# Mutations of a nanobody directed at an actinomycete winged helix DNA-binding protein

The starting design was a 112-residue nanobody (VHH), modelled against a mostly helical surface of a winged helix DNA-binding protein from Actinomycetes.

Target sequence: MSQERDPLTTELAHLVHQVADRLRAEFRRAAGRLELPVTQAALLARLEEPTPMRALAEVLSCDASHVTGIVDGLERRGLVERRAAPKDRRVKLVALTDEGRRRRAELAEIHRSYTASVFALPEEERRALRELLGRVAAGLDAAR

Starting design: EVQLVESGGGLVQAGGSLRLSCVASGILFYFAILAWYRQPPGNERDWVATIDGSRTSYADSVKGRFTVSRDNAKNTLYLQMNSLEPEDTATYYCWDKDNEIWGQGTLVTVSS

Modelled complex:
Amino acid sequence: MSQERDPLTTELAHLVHQVADRLRAEFRRAAGRLELPVTQAALLARLEEPTPMRALAEVLSCDASHVTGIVDGLERRGLVERRAAPKDRRVKLVALTDEGRRRRAELAEIHRSYTASVFALPEEERRALRELLGRVAAGLDAAR
Amino acid sequence: EVQLVESGGGLVQAGGSLRLSCVASGILFYFAILAWYRQPPGNERDWVATIDGSRTSYADSVKGRFTVSRDNAKNTLYLQMNSLEPEDTATYYCWDKDNEIWGQGTLVTVSS
């Protein structure tokens, strides 16, 4: 009938939250080691290519005023810069500086080292988990 | 700019319930570690509850009566207060650990 009457679904949700909490905590540790506020580290980690401010809000699932404050902080640290888009100078893109790319790589390596133990399972089981989680995620998109 | 705004305070009878809200801006709410504190009249600010992802913790004085929760889509932290007692009378503040910033507070008064 309802999802609340399915103890397996409830248990799975709880387990997913526990793993997510650990991954979140380890990311916070990585940001702290680089002396970055976690919000700035999160944007830095997601900035793969020059990106409009509006698109960053979608990537981070937050509103534009949140993104502006985070970008300002990263810019003051010399990790990002604003530049005009080639086809439309009214559009401002946020891009990594050389130092920003270096710090992003450092953050990723520290985070990876902290999370190495989270999925410390035999390779076969890690692959099975990837498949199962991928199917669950795909099902959520289709059910909309 | 980081900003926290509490609301939902008011006058309520002992035994009653009240739900406080704290709307956050300028932070990535998903990663935030957030807390509720309260300051009784003439006293120091006391810790009430913390939420870190899905993990919650509570001061002994409120366990079983108060529930902290969050709605990431609305960037909102909640405190559900049940079985209120006159001793719960205080100004309630939300707090963000990473930025060490407080809201302005919302007054809760519990009458006998």

Residues are numbered sequentially along each chain, not by an antibody convention. The binder's first antigen-binding loop, CDR1, supplied most of the interface. Its L28 and F31 lay against largely nonpolar patches, while its Y30 and I33 met target R24 and R28, respectively. S54 in CDR2 reached target H17 and D21, and D98 in CDR3 paired with target R28.

All structures and binding changes were computed by a prediction model, and none was measured. Each trial was built on and compared with the best design so far, called the working design.

## 1. Y30S/R55I

Binder Y30 lay against target R24 and hydrogen-bonded to it, whereas binder R55 only grazed target D21. Per the model, binding after Y30S/R55I fell far below that of the starting design. The variant could not be placed reliably on the target. Loss of the tyrosine ring was a plausible cause, although the two mutations were not separated.

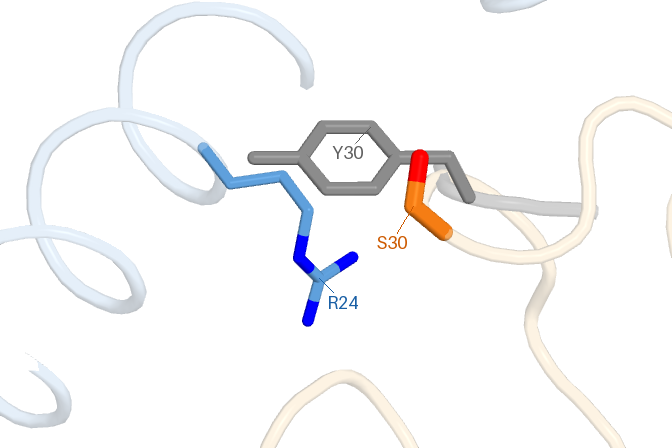
Y30S beside target R24, with the old side chain gray, the new one orange and the target residue blue. In every panel, a dashed line is a polar contact in that particular model; a bond that most other predictions lack is treated as absent in the text.

## 2. F31G/D98L

Binder F31 nestled among target R24, F27, V38 and A42, and binder D98 formed a salt bridge with target R28. The predicted grip of the F31G/D98L variant loosened greatly. No dependable binding mode emerged. An aromatic ring and a complementary charge had disappeared together, and either loss could have been responsible.

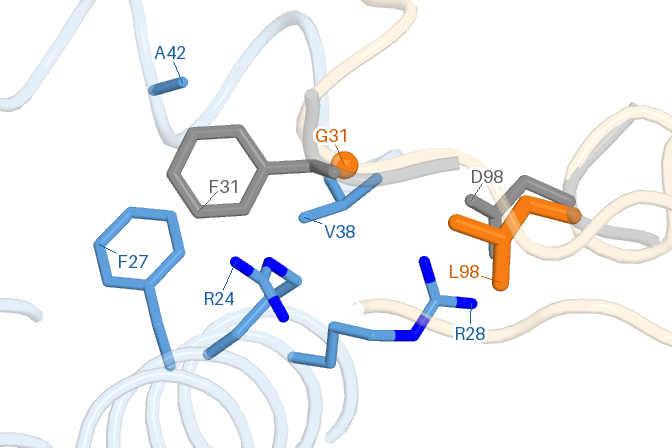
F31G/D98L laid onto the earlier design's pose, with target R24, F27, R28, V38 and A42.

## 3. I27L

Binder I27, in CDR1, made only glancing contact with target T39 and H66. I27L was predicted to be about neutral and was not kept. Leucine rested against target T39 and binder R55 gained a salt bridge to target D21, but binder G26 lost its backbone hydrogen bond to target H66. These changes may have offset one another.

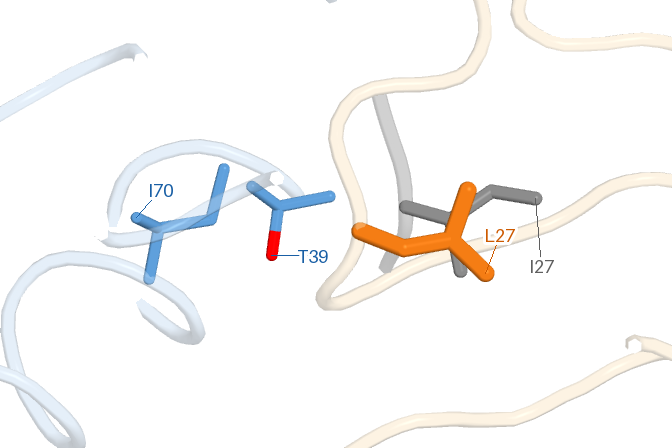
I27L with target T39 and I70.

## 4. G26Y

Binder G26, at the start of CDR1, made a backbone hydrogen bond to target H66. Modelled binding moved downward after G26Y. The variant's position was uncertain, so its contacts offered no explanation. Tyrosine may have crowded the site or disfavored a backbone shape available to glycine.

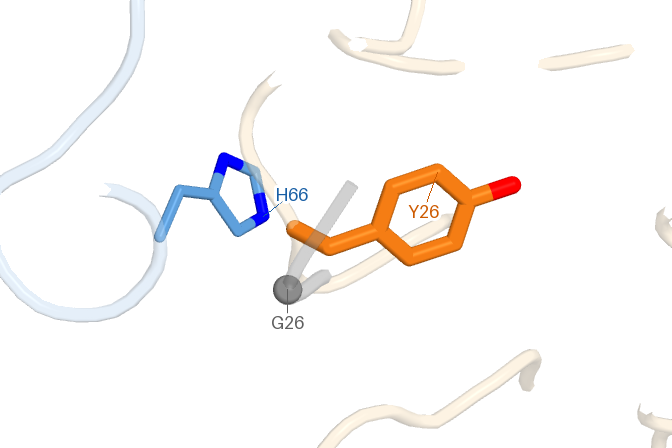
G26Y laid onto the earlier design's pose, with target H66.

## 5. Y30V

Y30V changed only the binder tyrosine that lay along target R24. The variant's computed hold on the target weakened sharply. No trustworthy pose was found. An aromatic ring offers arginine a broad, flat surface, which the short, branched valine probably could not reproduce.

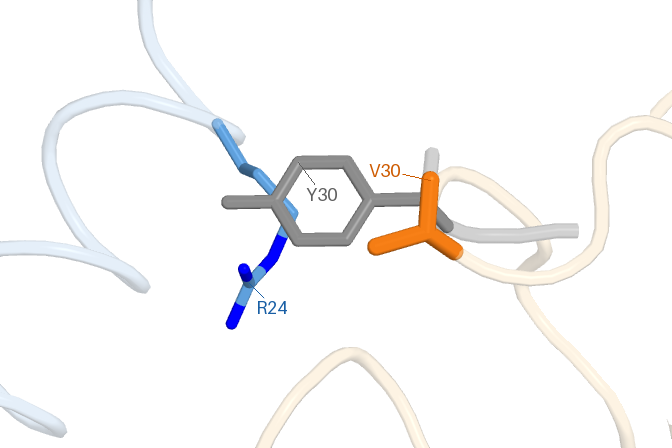
Y30V with target R24.

## 6. F31Q

F31Q placed a polar amide where the binder's phenyl ring had met target R24, F27, V38 and A42. The mutation was predicted to be strongly unfavorable. The model did not settle on a complex. Glutamine was presumably a poor match for this mostly nonpolar patch, where burying an amide would cost hydrogen bonds to water.

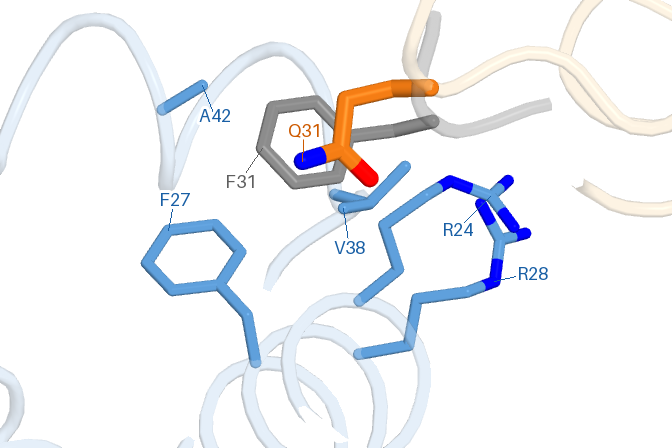
F31Q with target R24, F27, R28, V38 and A42.

## 7. L28H/Y30E

Binder L28 was tucked among target T39, L60, C62 and I70, while binder Y30 flanked target R24. Per the model, binding dropped steeply after L28H/Y30E. New contacts could not be assigned with confidence. Histidine may have been too polar for the leucine's site, but removal of the tyrosine ring alone could have explained the decline.

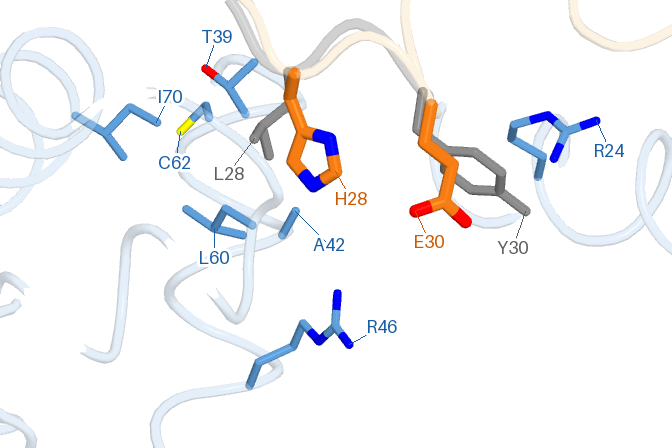
L28H/Y30E with target R24, T39, A42, R46, L60, C62 and I70.

## 8. F29V

Binder F29 sat within CDR1 but had no persistent contact with the target. The predicted grip of the F29V variant tightened, and it replaced the starting sequence as the working design. Valine also made no lasting contact. However, backbone hydrogen bonds appeared from binder L28, A32 and K74 to target T39, R24 and H66, respectively, while that from binder G26 to target H66 vanished. The smaller side chain may have helped indirectly by letting the loop settle differently.

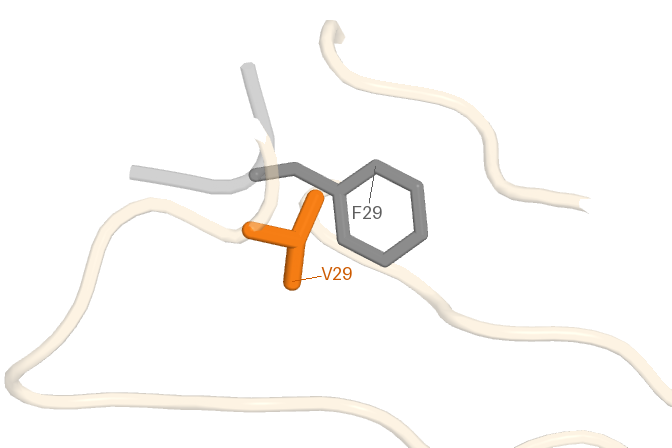
F29V, with no target residue close enough to be drawn.

## 9. S54V

Binder S54 touched target H17 and made both backbone and side-chain hydrogen bonds to target D21. S54V was computed to be unfavorable. Valine leaned on target D21 and kept the backbone bond, but lost the side-chain bond and the contact with target H17. Binder K74 also lost its bond to target H66, and binder R70 approached the like-charged target R24. The target aspartate probably preferred a neighbor able to donate a hydrogen bond.

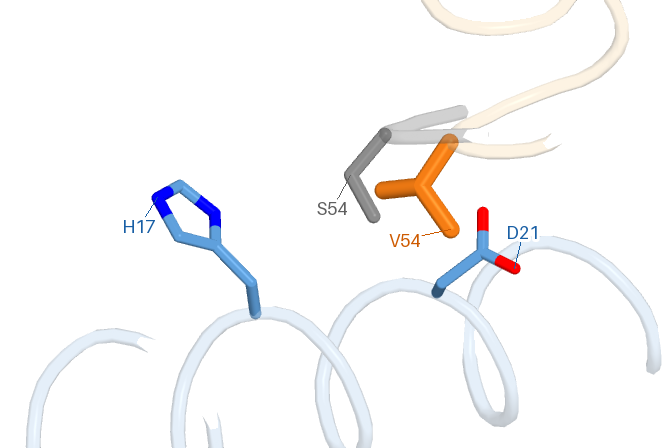
S54V with target H17 and D21.

## 10. F31W

In the working design, binder F31 contacted target F27, V38 and A42, with backbone hydrogen bonds to target R24 and R28. Modelled binding moved upward after F31W, which was carried forward with F29V. Tryptophan preserved those interactions and also pressed against target R24, although binder K74 lost its bond to target H66. The larger ring system likely covered the nonpolar patch more fully, consistent with the poor predictions for variants lacking a ring here.

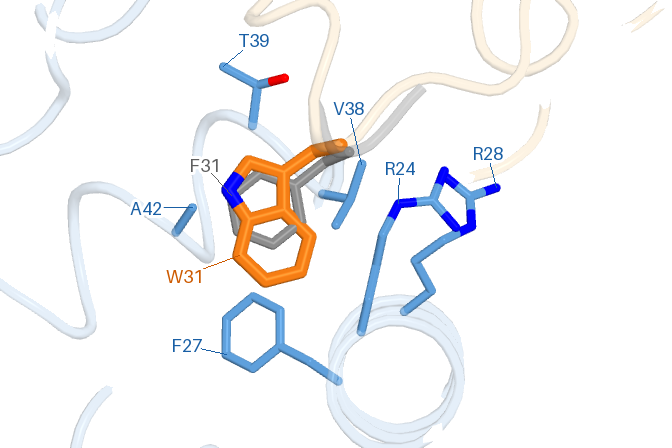
F31W with target R24, F27, R28, V38, T39 and A42.

## 11. G53D

Binder G53, in CDR2, lay just within reach of target D21 and R24. The expected grip of the G53D variant slackened markedly. Its placement on the target was unreliable. The added carboxylate may have repelled target D21, or the position may have had little room for any side chain.

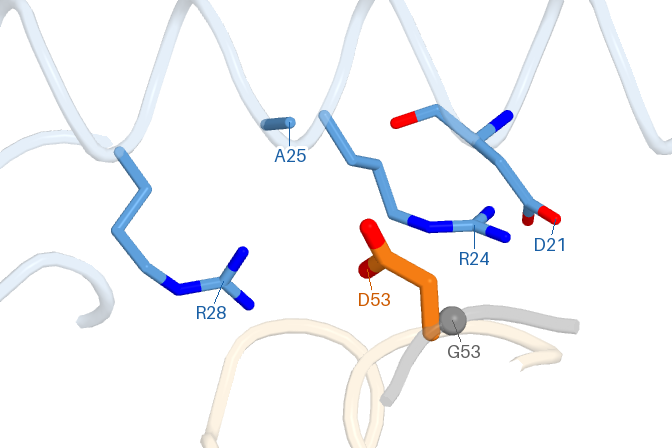
G53D with target D21, R24, A25 and R28.

## 12. I33W

Binder I33, in CDR1, rested against target R28. I33W was predicted to be highly unfavorable. Despite its size, tryptophan only brushed that arginine. Binder D52 gained a salt bridge to target R28, but binder A32 lost its backbone hydrogen bond to target R24. The bulky ring probably disturbed a close fit around the two arginines.

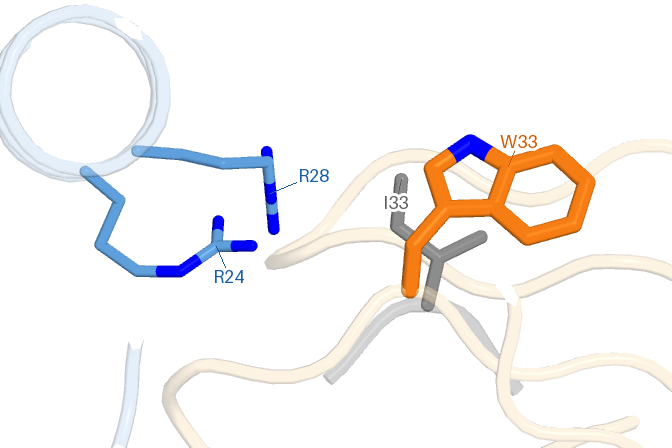
I33W with target R24 and R28.

## 13. A32E/S54H

Binder A32 made a backbone hydrogen bond to target R24, and binder S54 engaged target H17 and D21. Per the model, binding rose after A32E/S54H, and both mutations joined the working design. Glutamate kept the backbone bond and added a hydrogen bond to target T39. Histidine, unlike valine, retained the serine's interactions, and it also lay closely against target D21. Either polar side chain could have produced the gain, since neither was tested alone.

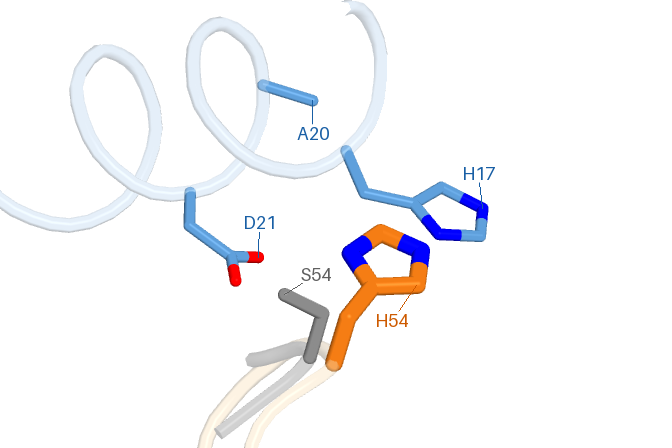
S54H with target H17, A20 and D21.

## 14. Y30D/G53A

Binder Y30 still lay along target R24 with a backbone hydrogen bond to it, and binder G53 skimmed target D21 and R24. The modelled grip of the Y30D/G53A variant loosened greatly. Aspartate formed a salt bridge with target R24, while alanine scarcely reached target D21. Meanwhile, binder D52 lost its own salt bridge to target R24, and binder E32 and H54 lost backbone bonds to target R24 and D21, respectively. A new charge pair apparently could not offset these losses and the missing ring, though the alanine may have contributed to the decline.

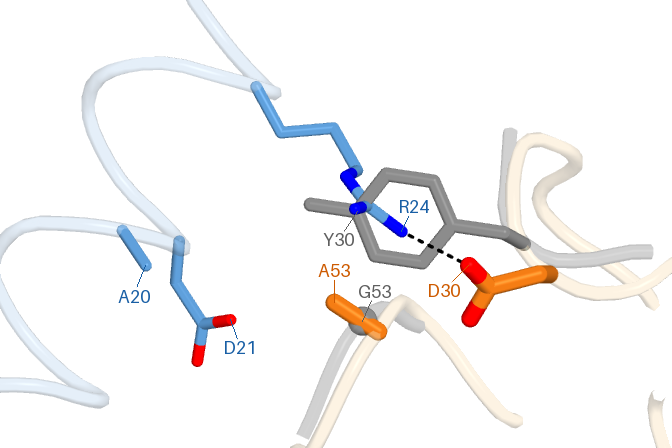
Y30D/G53A with target A20, D21 and R24.

## 15. D52S

Binder D52, in CDR2, formed a salt bridge with target R24. D52S was computed to be strongly unfavorable. Serine still hydrogen-bonded to the arginine, and binder R55 gained a backbone bond to target D21. Neutral hydrogen bonds therefore seemed a poor substitute for the negative charge at this position.

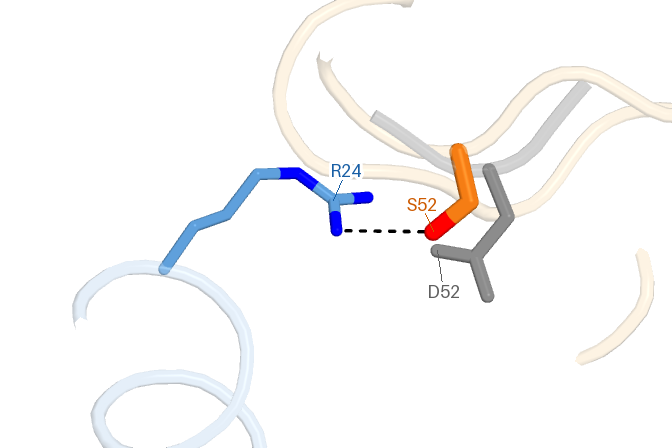
D52S with target R24.

## 16. Y30T

Y30T exchanged the binder ring lying against target R24 for a small, hydroxyl-bearing side chain. Predicted binding fell far below that of the working design. Threonine kept the backbone hydrogen bond to target R24 but not the side-chain packing, and binder E32 lost its backbone bond to the same arginine. Together with the other substitutions here, this suggested that the ring was the important feature.

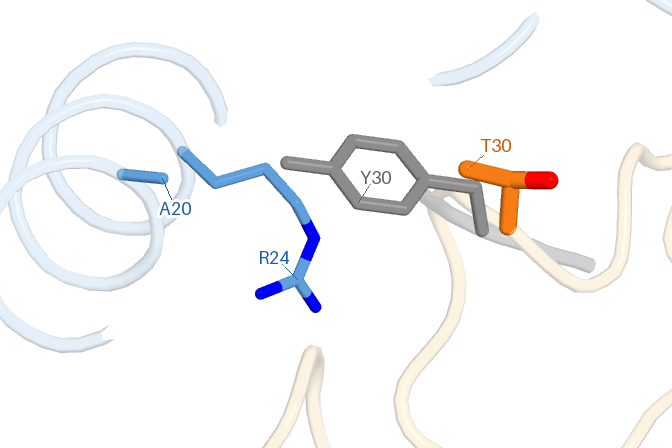
Y30T with target A20 and R24.

## The final design and what the target favored

The best design carried F29V/F31W/A32E/S54H. It was predicted to bind far better than the starting design, and its interface was modelled with confidence.

Final design: EVQLVESGGGLVQAGGSLRLSCVASGILVYWEILAWYRQPPGNERDWVATIDGHRTSYADSVKGRFTVSRDNAKNTLYLQMNSLEPEDTATYYCWDKDNEIWGQGTLVTVSS

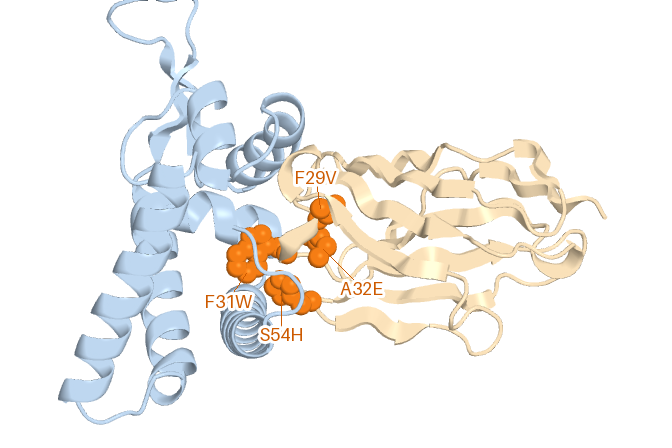
The final complex, with the target pale blue, the binder pale orange and side chains that differ from the start shown as orange spheres.

The predictions favored an interface led by CDR1, with a large aromatic residue at binder position 31 against target R24, F27, V38 and A42, and tyrosine at position 30 alongside target R24. Binder L28 remained against target T39, L60, C62 and I70, although it was never varied alone. Valine was preferred to phenylalanine at position 29, apparently through an indirect effect on the loop.

Around this core, the model favored binder aspartate 52 opposite target R24 and a hydrogen-bonding side chain at position 54 facing target D21. Binder E32 bonded to target T39 and binder D98 paired with target R28, but their individual contributions were not isolated. In the binder framework, A24 and N75 contacted target H66, and A73 bonded to target D63.

The predictions argued against nonaromatic replacements at binder positions 30 and 31, bulky rings at 26 and 33, aspartate at 53, valine at 54 and loss of the charge at 52. Overall, they favored a binder that filled the nonpolar patches while offering target R24 both aromatic surfaces and an acidic partner.